User: What surface does this nanobody cover on its target, a CRISPR-associated Cas6 C-terminal domain-containing protein from Eubacteriales?

Target: MNLCFHELLFTLQFNQDIPVRQVQSSLAALIANGMTFSEPLKELHQQNIFKPYVFSMPYPLEPDRIYRRGRMYCFNLRTQKLDFALAMKNYLPQAQGNARVVATELRTFSQPHISELISLTPIIVTVDNLCWMPENGIGLLANRLHNNAVKKCKAINAEFIEPEEMFFELVEILNRKPIGVSYKGTTLLGHKVQLKIRPKPWAQQLAVTVLAQGLAEKNSIGFGYCIARR

Starting nanobody: QVQLQESGGGLVQAGGSLRLSCAASGNIRFIGNMGWYRQAPGKERELVAGIDYRDYTKYADSVKGRFTISRDNAKNTVYLQMNSLKPEDTAVYYCAVSSTGEGFLAEDFDYWGQGTQVTVSS

Computed backbone of the complex, before any changes:
């Protein structure tokens, strides 16, 4: 079983001050513009399917939660698809948007063991056209996180055998209040979670899929970016 | 729930040093951001220093070069080394942590300690 993923590190500057709650849409637009540089990526962007990537918030964080015009920041983009990573390494520095990419670095990682996943950007789960809330129940959330990961894994590996149990033993909500993120004139409400991952090989494969493609919904606009702990 | 306990405060002469510690305990395993705030009599609480999970640090201008924040993730503990102390550093120092790691504004921190008094005599 190959537990590899690719991570791009982009160094960028914004052309205006951007509040933290608006930066995901700015980065999403920049990435989408970069994808227009080849027909395969342009077609991928237009399709209504799981996109094979997720990205982080820029770092370091500013004390007042406003990214400053002209200051250097980094963000990560992850994927399991090497050709996608190589294309974005080449194209994102050429993309037009409210930021300019000035440096790129590509690394490939093998994760020998993942004991926990922690979402650093909020996760989005949709229930009856609304964002999931604690009143909907933690069991519903857990099922949606697991089933979403299985669908993503099967999209990359059609021979993946769906497990009979969830790939994690425990899910915990880290935030006290829902986290609002601005996107195209609306506010999406999300949560940050910590998952305790089963050591089984099939569970590790699902954990790597989540690390590389994101947890839950709307990963191509920055939701569900995770870090792993061993 | 997370509980925070500060230690290391006290009385010190100007030019002296103190090391504050704050240990987090409880049910949360991941701590994204940690920081130190202070409040002097008659003043509002202000950020002194913050540190995120990547070890990026931020300092108030008034303490740069004199104070150093650090963290020990195995012990869930944040430290503040305070050197070259001035009477203006006299305040109650509060540690704070955030499980989510979004920023260093007071509203970004989920849990706060009780505070420890630092008094710098002239």
């Amino acid at each position: 079983m190959n537990l590899c993923f690719h991570e791009l590190l982009f160094t960028l500057q914004f052309n205006q001050d951007i509040p933290v709650r608006q930066v995901q849409s700015s980065l999403a637009a920049l990435i989408a513009n970069g994808m227009t540089f080849s027909e395969p990526l342009k077609e991928l962007h237009q399709q209504n399917i799981f996109k094979p990537y997720v990205f982080s918030m820029p770092y370091p964080l500013e004390p007042d939660r406003i990214y400053r015009r002209g200051r250097m920041y980094c963000f990560n983009l992850r994927t399991q698809k090497l050709d996608f990573a190589l294309a974005m390494k080449n194209y994102l520095p050429q993309a037009q948007g409210n930021a300019r990419v000035v440096a790129t670095e590509l690394r490939t990682f093998s994760q020998p063991h993942i004991s926990e996943l922690i979402s650093l950007t909020p996760i989005i789960v949709t229930v009856d056209n609304l964002c999931w809330m604690p009143e909907n129940g933690i069991g519903l959330l857990a099922n949606r996180l697991h089933n979403n990961a299985v669908k993503k894994c099967k999209a990359i590996n059609a021979e993946f055998i769906e497990p009979e149990e969830m790939f994690f033993e425990l899910v915990e909500i880290l935030n006290r209040k829902p986290i609002g993120v601005s996107y195209k004139g609306t506010t999406l409400l999300g949560h940050k979670v910590q998952l305790k991952i089963r050591p089984k090989p099939w569970a590790q494969q699902l954990a790597v899929t989540v690390l590389a493609q994101g947890l839950a919904e709307k990963n191509s606009i920055g939701f569900g970016y995770c870090i792993a702990r061993r | 729930q997370v509980q925070l306990q500060e230690s290391g405060g006290g009385l010190v002469q100007a030019g002296g040093s103190l090391r504050l510690s704050c240990a987090a305990s409880g049910n949360i395993r991941f701590i994204g951001n940690m920081g130190w705030y202070r409040q002097a009599p008659g003043k509002e609480r202000e950020l002194v220093a913050g540190i995120d999970y990547r070890d990026y640090t931020k300092y108030a201008d008034s303490v740069k070069g004199r104070f150093t924040i650090s963290r020990d993730n195995a012990k869930n503990t944040v430290y503040l080394q305070m050197n070259s102390l001035k009477p203006e550093d006299t305040a109650v120092y509060y540690c704070a942590v955030s499980s989510t790691g979004e920023g260093f504004l007071a509203e970004d921190f989920d849990y706060w300690g009780q505070g420890t008094q630092v008094t710098v005599s002239s």

Reply: It covers a strand surface bearing the target's hydrophobic Ile118 and Ile227, with Leu120 and Lys192 nearby, and the target loop from Tyr59 to Arg65. Numbering is sequential along each chain, not an antibody scheme. All structures and effects here are a structural model's predictions, plausible but unverified.

User: What's the predicted verdict on the binder substitutions p.Arg54His and p.Tyr56Phe?

Reply: Unfavorable: weaker predicted binding. Both original CDR2 residues rest against target Tyr59, and Tyr56 also meets target Pro60. The variant has no reliable pose, so the cause is unclear and the starting design remains the baseline.

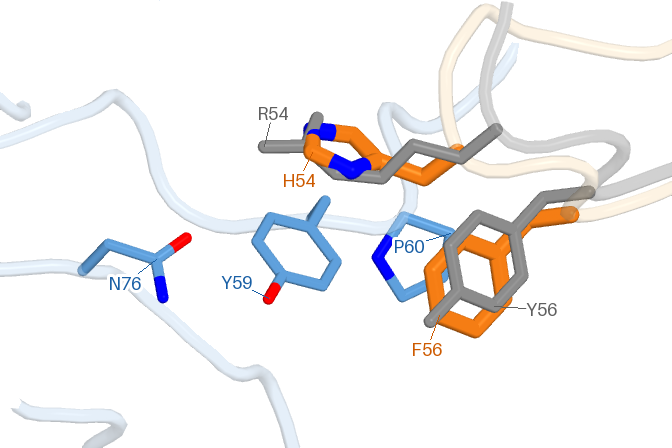
The substitutions p.Arg54His and p.Tyr56Phe near target Tyr59 and Pro60, with old side chains gray, new ones orange and target residues blue. Only one of the repeated predictions is pictured each time, with dashes for its possible hydrogen bonds; the discussion ignores those that don't recur across predictions.

User: Do p.Phe30Pro and p.Arg54Ser improve predicted affinity?

Reply: No, predicted affinity drops sharply. Phe30 in CDR1 lies against target Ile118, Leu120, Ile227 and Arg229. Proline probably cannot cover that largely greasy patch, but the variant cannot be placed confidently, and Ser54 may contribute.

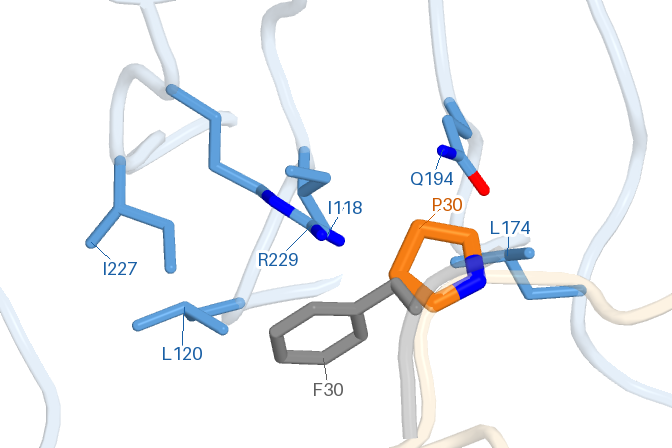
The substitution p.Phe30Pro, overlaid on the earlier pose, with target Ile118, Leu120 and Ile227.

User: Do p.Arg29Gln, p.Tyr53Arg and p.Gly101Glu push modelled affinity up or down?

Reply: Far down in the model, with no dependable pose. Binder Arg29 and Gly101 only graze the target, whereas Tyr53 sits on target Leu120 and Ile227. A charge may suit that hydrophobic spot poorly, though this trial doesn't isolate it.

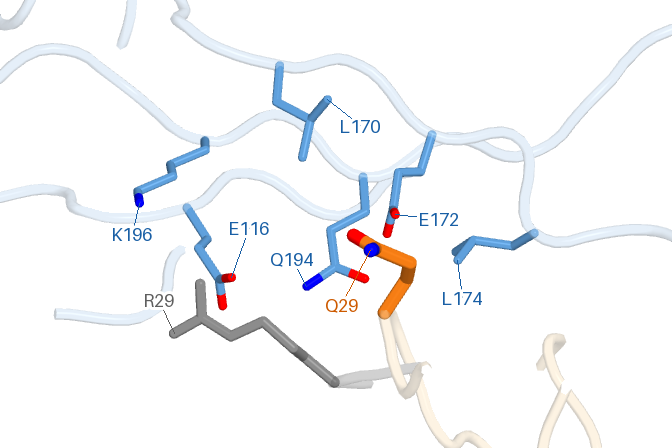
The substitution p.Arg29Gln, overlaid on the earlier pose, with target Glu172, Leu174 and Gln194.

User: What's the verdict on p.Gly32Gln with p.Arg54Leu?

Reply: Favorable: much stronger predicted binding, making this the baseline. Gln32 brushes target Leu61, Leu120 and Lys192, where glycine had no steady contact. Leu54 keeps arginine's packing on target Tyr59, which binder Asp52 now touches and hydrogen-bonds, while binder Leu105 stops packing on target Pro63. Leucine may suit the aromatic ring better, but either substitution could be responsible.

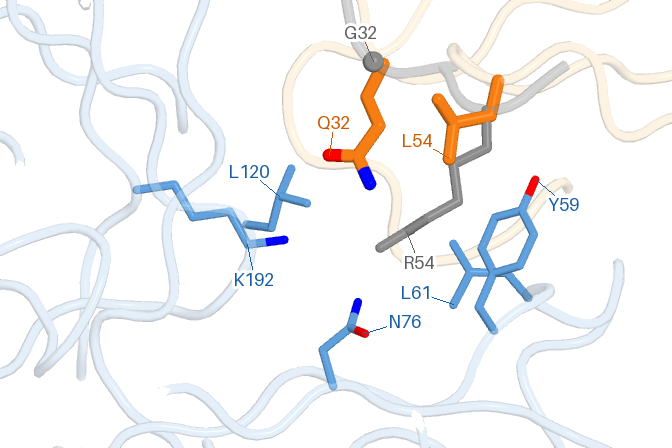
The substitutions p.Arg54Leu and p.Gly32Gln with target Tyr59, Leu61, Leu120 and Lys192.

User: Do p.Arg29Tyr and p.Asp52Thr improve computed affinity?

Reply: No, computed affinity falls steeply. In the baseline, Arg29 forms a salt bridge with target Glu172, hydrogen-bonds to the backbone of target Ile173 and leans on target Leu174. Asp52 engages target Tyr59. Without a trustworthy new pose, neither change can be singled out.

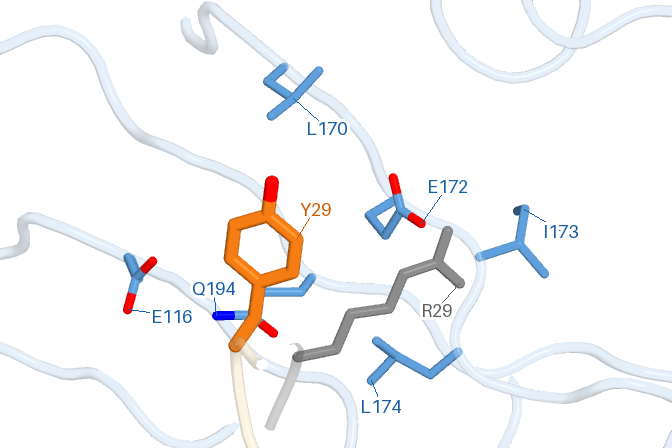
The substitution p.Arg29Tyr beside target Glu172, Ile173 and Leu174.

User: Which way do p.Lys58Pro, p.Leu105Ser and p.Phe109Ile move the prediction?

Reply: Down, toward weaker predicted binding. Pro58 still touches target Pro63 but loses lysine's salt bridge to target Glu62. In CDR3, Ser105 trades leucine's packing on target Asp64 and Arg65 for hydrogen bonds to the backbone of target Pro63, perhaps a poor exchange. Neither residue at binder position 109 makes steady contact.

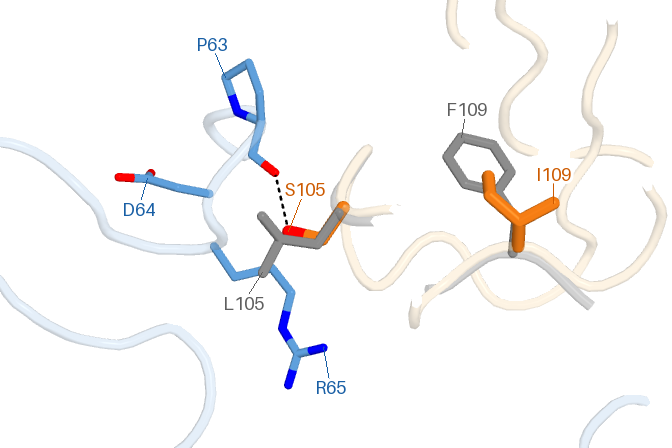
The substitutions p.Leu105Ser and p.Phe109Ile with target Pro63, Asp64 and Arg65.

User: What's the verdict on p.Phe30Arg, p.Tyr56Pro and p.Gly103Gln?

Reply: Unfavorable: far weaker predicted binding, and no credible pose. Phe30's ring, which covers target Ile118 and Ile227, is again removed. Tyr56 contacts target Pro60 and Arg71, and Gly103 skims the target loop. Lost hydrophobic packing, a constrained backbone or crowding could each matter.

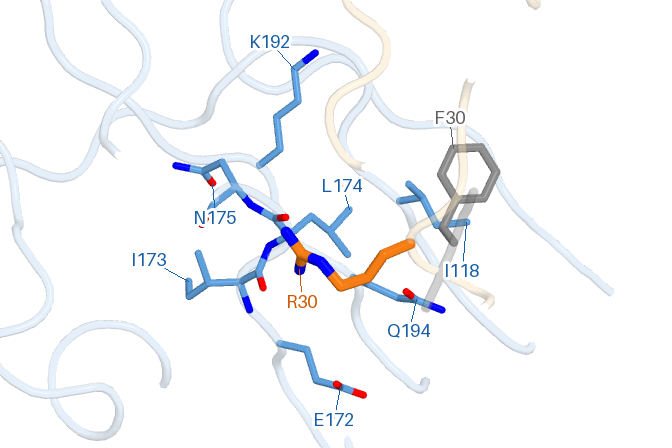
The substitution p.Phe30Arg, overlaid on the earlier pose, with target Ile118, Leu174 and Gln194.

User: Do p.Gln32Ala, p.Lys58Asn and p.Ser99Phe improve expected affinity?

Reply: No, expected affinity is about steady, and the baseline stays. Ala32 loses glutamine's light contacts, while Phe99, like serine, just grazes target Leu174. Asn58 keeps target Pro63 but loses both the salt bridge to target Glu62 and a possible repulsion from target Arg71, which may offset each other. Binder Asp52 lets go of target Tyr59 as binder Tyr56 settles against it.

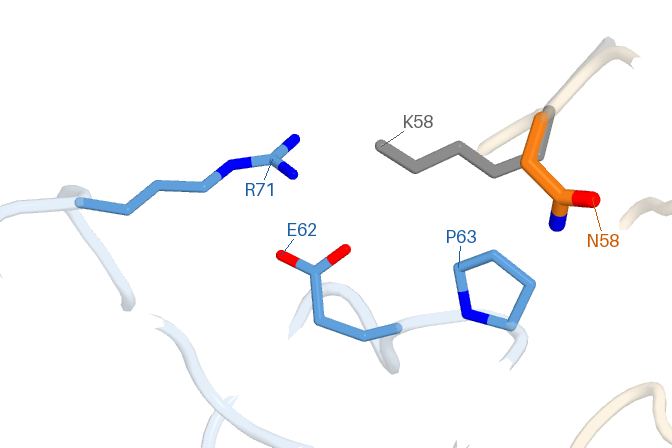
The substitution p.Lys58Asn near target Glu62, Pro63 and Arg71.

User: Do p.Asp52Gly and p.Tyr56Asn send predicted affinity up or down?

Reply: Down, by a large predicted margin. Asp52 hydrogen-bonds to target Tyr59, and Tyr56 to target Arg71 while resting on target Pro60. Changing both may unsettle CDR2, but the pose is too uncertain to tell.

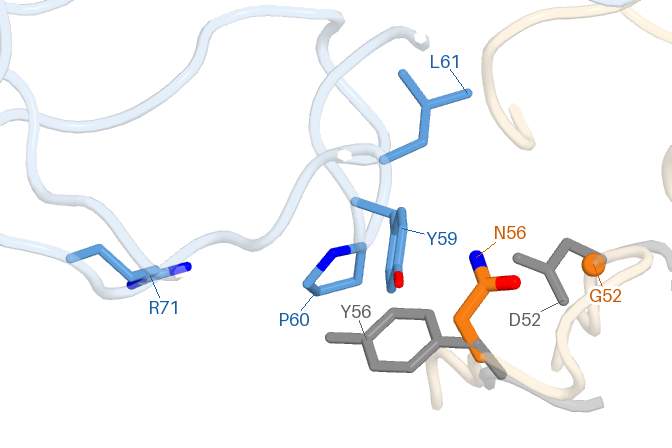
The substitutions p.Tyr56Asn and p.Asp52Gly with target Tyr59, Pro60 and Arg71.

User: What's the verdict on p.Leu105Asn with p.Asp108Glu?

Reply: Unfavorable: weaker modelled binding. Glu108 preserves aspartate's packing and salt bridge with target Arg65. Asn105 gains a backbone hydrogen bond with target Pro63 but loses packing on target Asp64 and Arg65. This echoes Ser105, suggesting that leucine's nonpolar bulk is useful, although neither trial changes it alone.

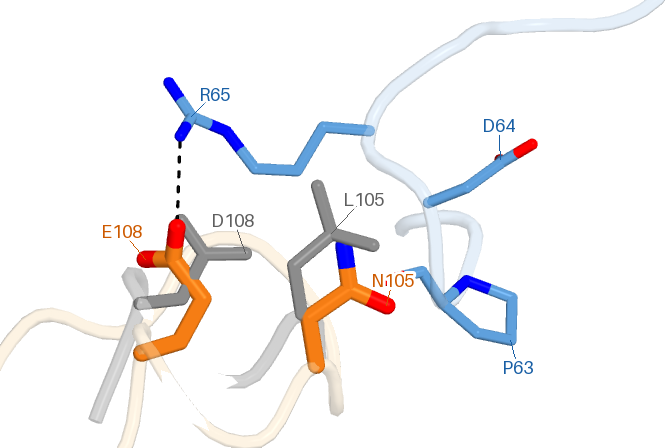
The substitutions p.Leu105Asn and p.Asp108Glu beside target Pro63, Asp64 and Arg65.

User: Do p.Arg29Ser, p.Tyr56Gly and p.Lys58Tyr improve predicted affinity?

Reply: Yes, predicted affinity improves greatly, and this becomes the baseline. Tyr58 lies against target Leu61 and Pro63 and hydrogen-bonds to the former's backbone, giving up lysine's salt bridge and its like-charge proximity to target Arg71. Gly56 exchanges tyrosine's contacts for a backbone hydrogen bond to target Tyr59. Ser29 retains only glancing contacts, so the salt bridge to target Glu172 appears dispensable here.

Elsewhere, binder Glu102 gains packing on target Val20 and binder Phe104 on target Leu61, while binder Asp108 loses packing on target Arg65. A closer fit around the target loop may explain the gain, but the credit belongs to the set.

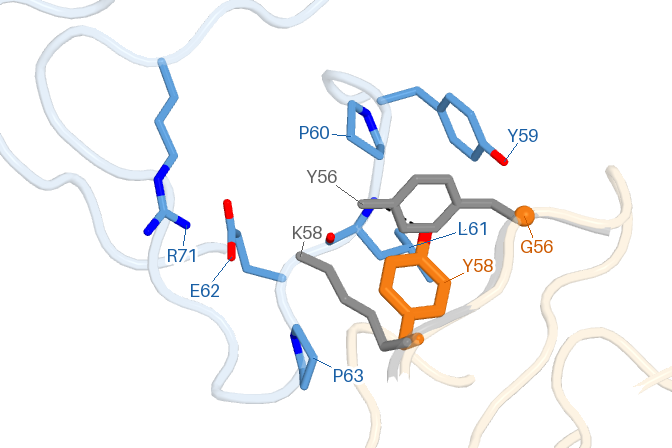
The substitutions p.Lys58Tyr and p.Tyr56Gly with target Tyr59, Leu61, Pro63 and Arg71.

User: Do p.Tyr58Asn and p.Phe104Ala push computed affinity up or down?

Reply: Far down, by the computation, with no reliable placement. Both original rings press on target Leu61 and Pro63, and smaller side chains probably leave those nonpolar residues uncovered.

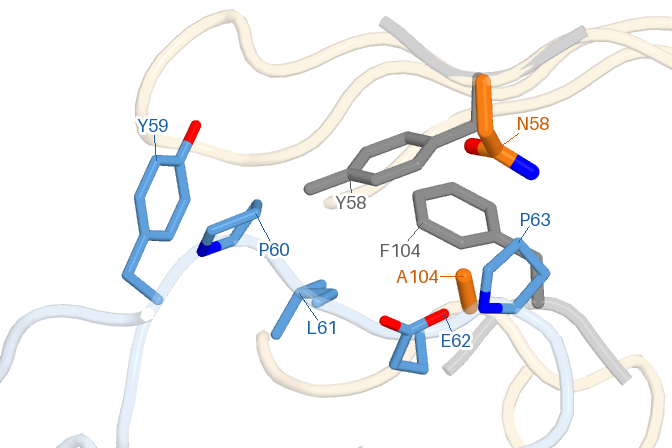
The substitutions p.Tyr58Asn and p.Phe104Ala, overlaid on the earlier pose, with target Leu61 and Pro63.

User: What's the verdict on p.Gln32Phe with p.Asp108Gln?

Reply: Unfavorable: weaker predicted binding. Phe32 replaces faint contacts with packing on target Ile118, Leu120, Leu174 and Lys192. Although other contacts also appear, binder Phe30 loses packing on target Ile227, and binder Thr100 on target Leu174 and Lys192. Gln108 touches target Arg65 without aspartate's salt bridge. Displaced neighbors or the lost charge pair may outweigh the additions.

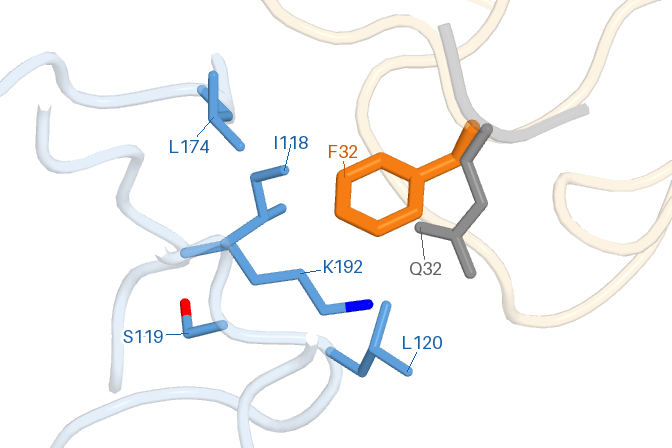
The substitution p.Gln32Phe among target Ile118, Leu120, Leu174 and Lys192.

User: Do p.Tyr58Met and p.Asp108Trp improve modelled affinity?

Reply: No, modelled affinity drops heavily, and no convincing pose emerges. Methionine lacks the ring and hydroxyl that tyrosine offers target Leu61, and tryptophan cannot form a salt bridge with target Arg65. Either loss could be responsible.

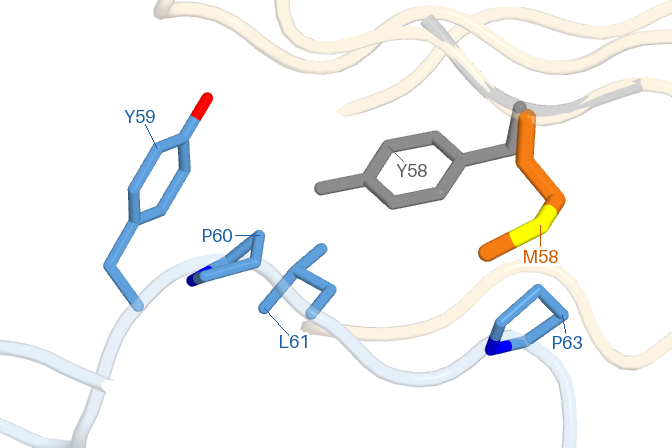
The substitution p.Tyr58Met, overlaid on the earlier pose, with target Leu61 and Pro63.

User: Which design comes out best, and what does this target want?

Reply: The best carries p.Arg29Ser, p.Gly32Gln, p.Arg54Leu, p.Tyr56Gly and p.Lys58Tyr. It is predicted to bind far better than the start, with a confidently modelled interface.

Final nanobody: QVQLQESGGGLVQAGGSLRLSCAASGNISFIQNMGWYRQAPGKERELVAGIDYLDGTYYADSVKGRFTISRDNAKNTVYLQMNSLKPEDTAVYYCAVSSTGEGFLAEDFDYWGQGTQVTVSS

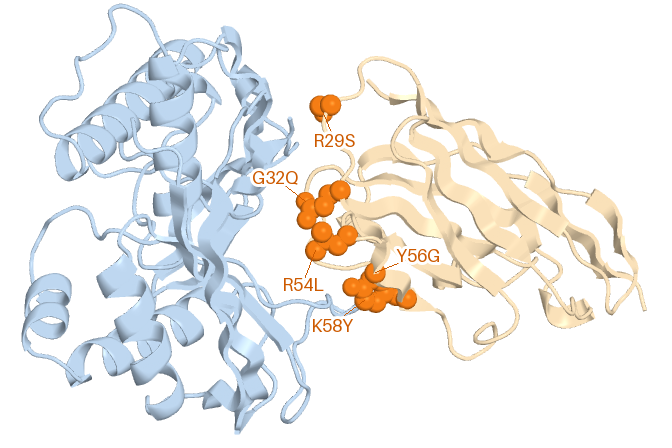
The whole final complex, with the target pale blue, the binder pale orange and side chains that differ from the start as orange spheres.

The predictions favor aromatic cover on two patches: binder Phe30 and Tyr53 over target Leu120 and Ile227, and binder Tyr58 and Phe104 over target Leu61 and Pro63. Around target Tyr59, they favor a hydrogen-bonding Asp52, a nonpolar Leu54 and, alongside Tyr58, a small Gly56 on the binder.

In CDR3, acidic Glu102 pairs with target Arg21 and Arg65, and acidic Asp108 with the latter. Binder Leu105 supplies packing against target Asp64 and Arg65, while binder Thr100 and Asp110 make backbone hydrogen bonds to target Lys192 and Arg176, respectively.

Since every trial combines substitutions, individual preferences remain inferences. The predictions argue against replacing those four aromatics, putting a small polar residue at binder position 105, removing the charge at 108, or adding bulk at 32 that displaces existing packing.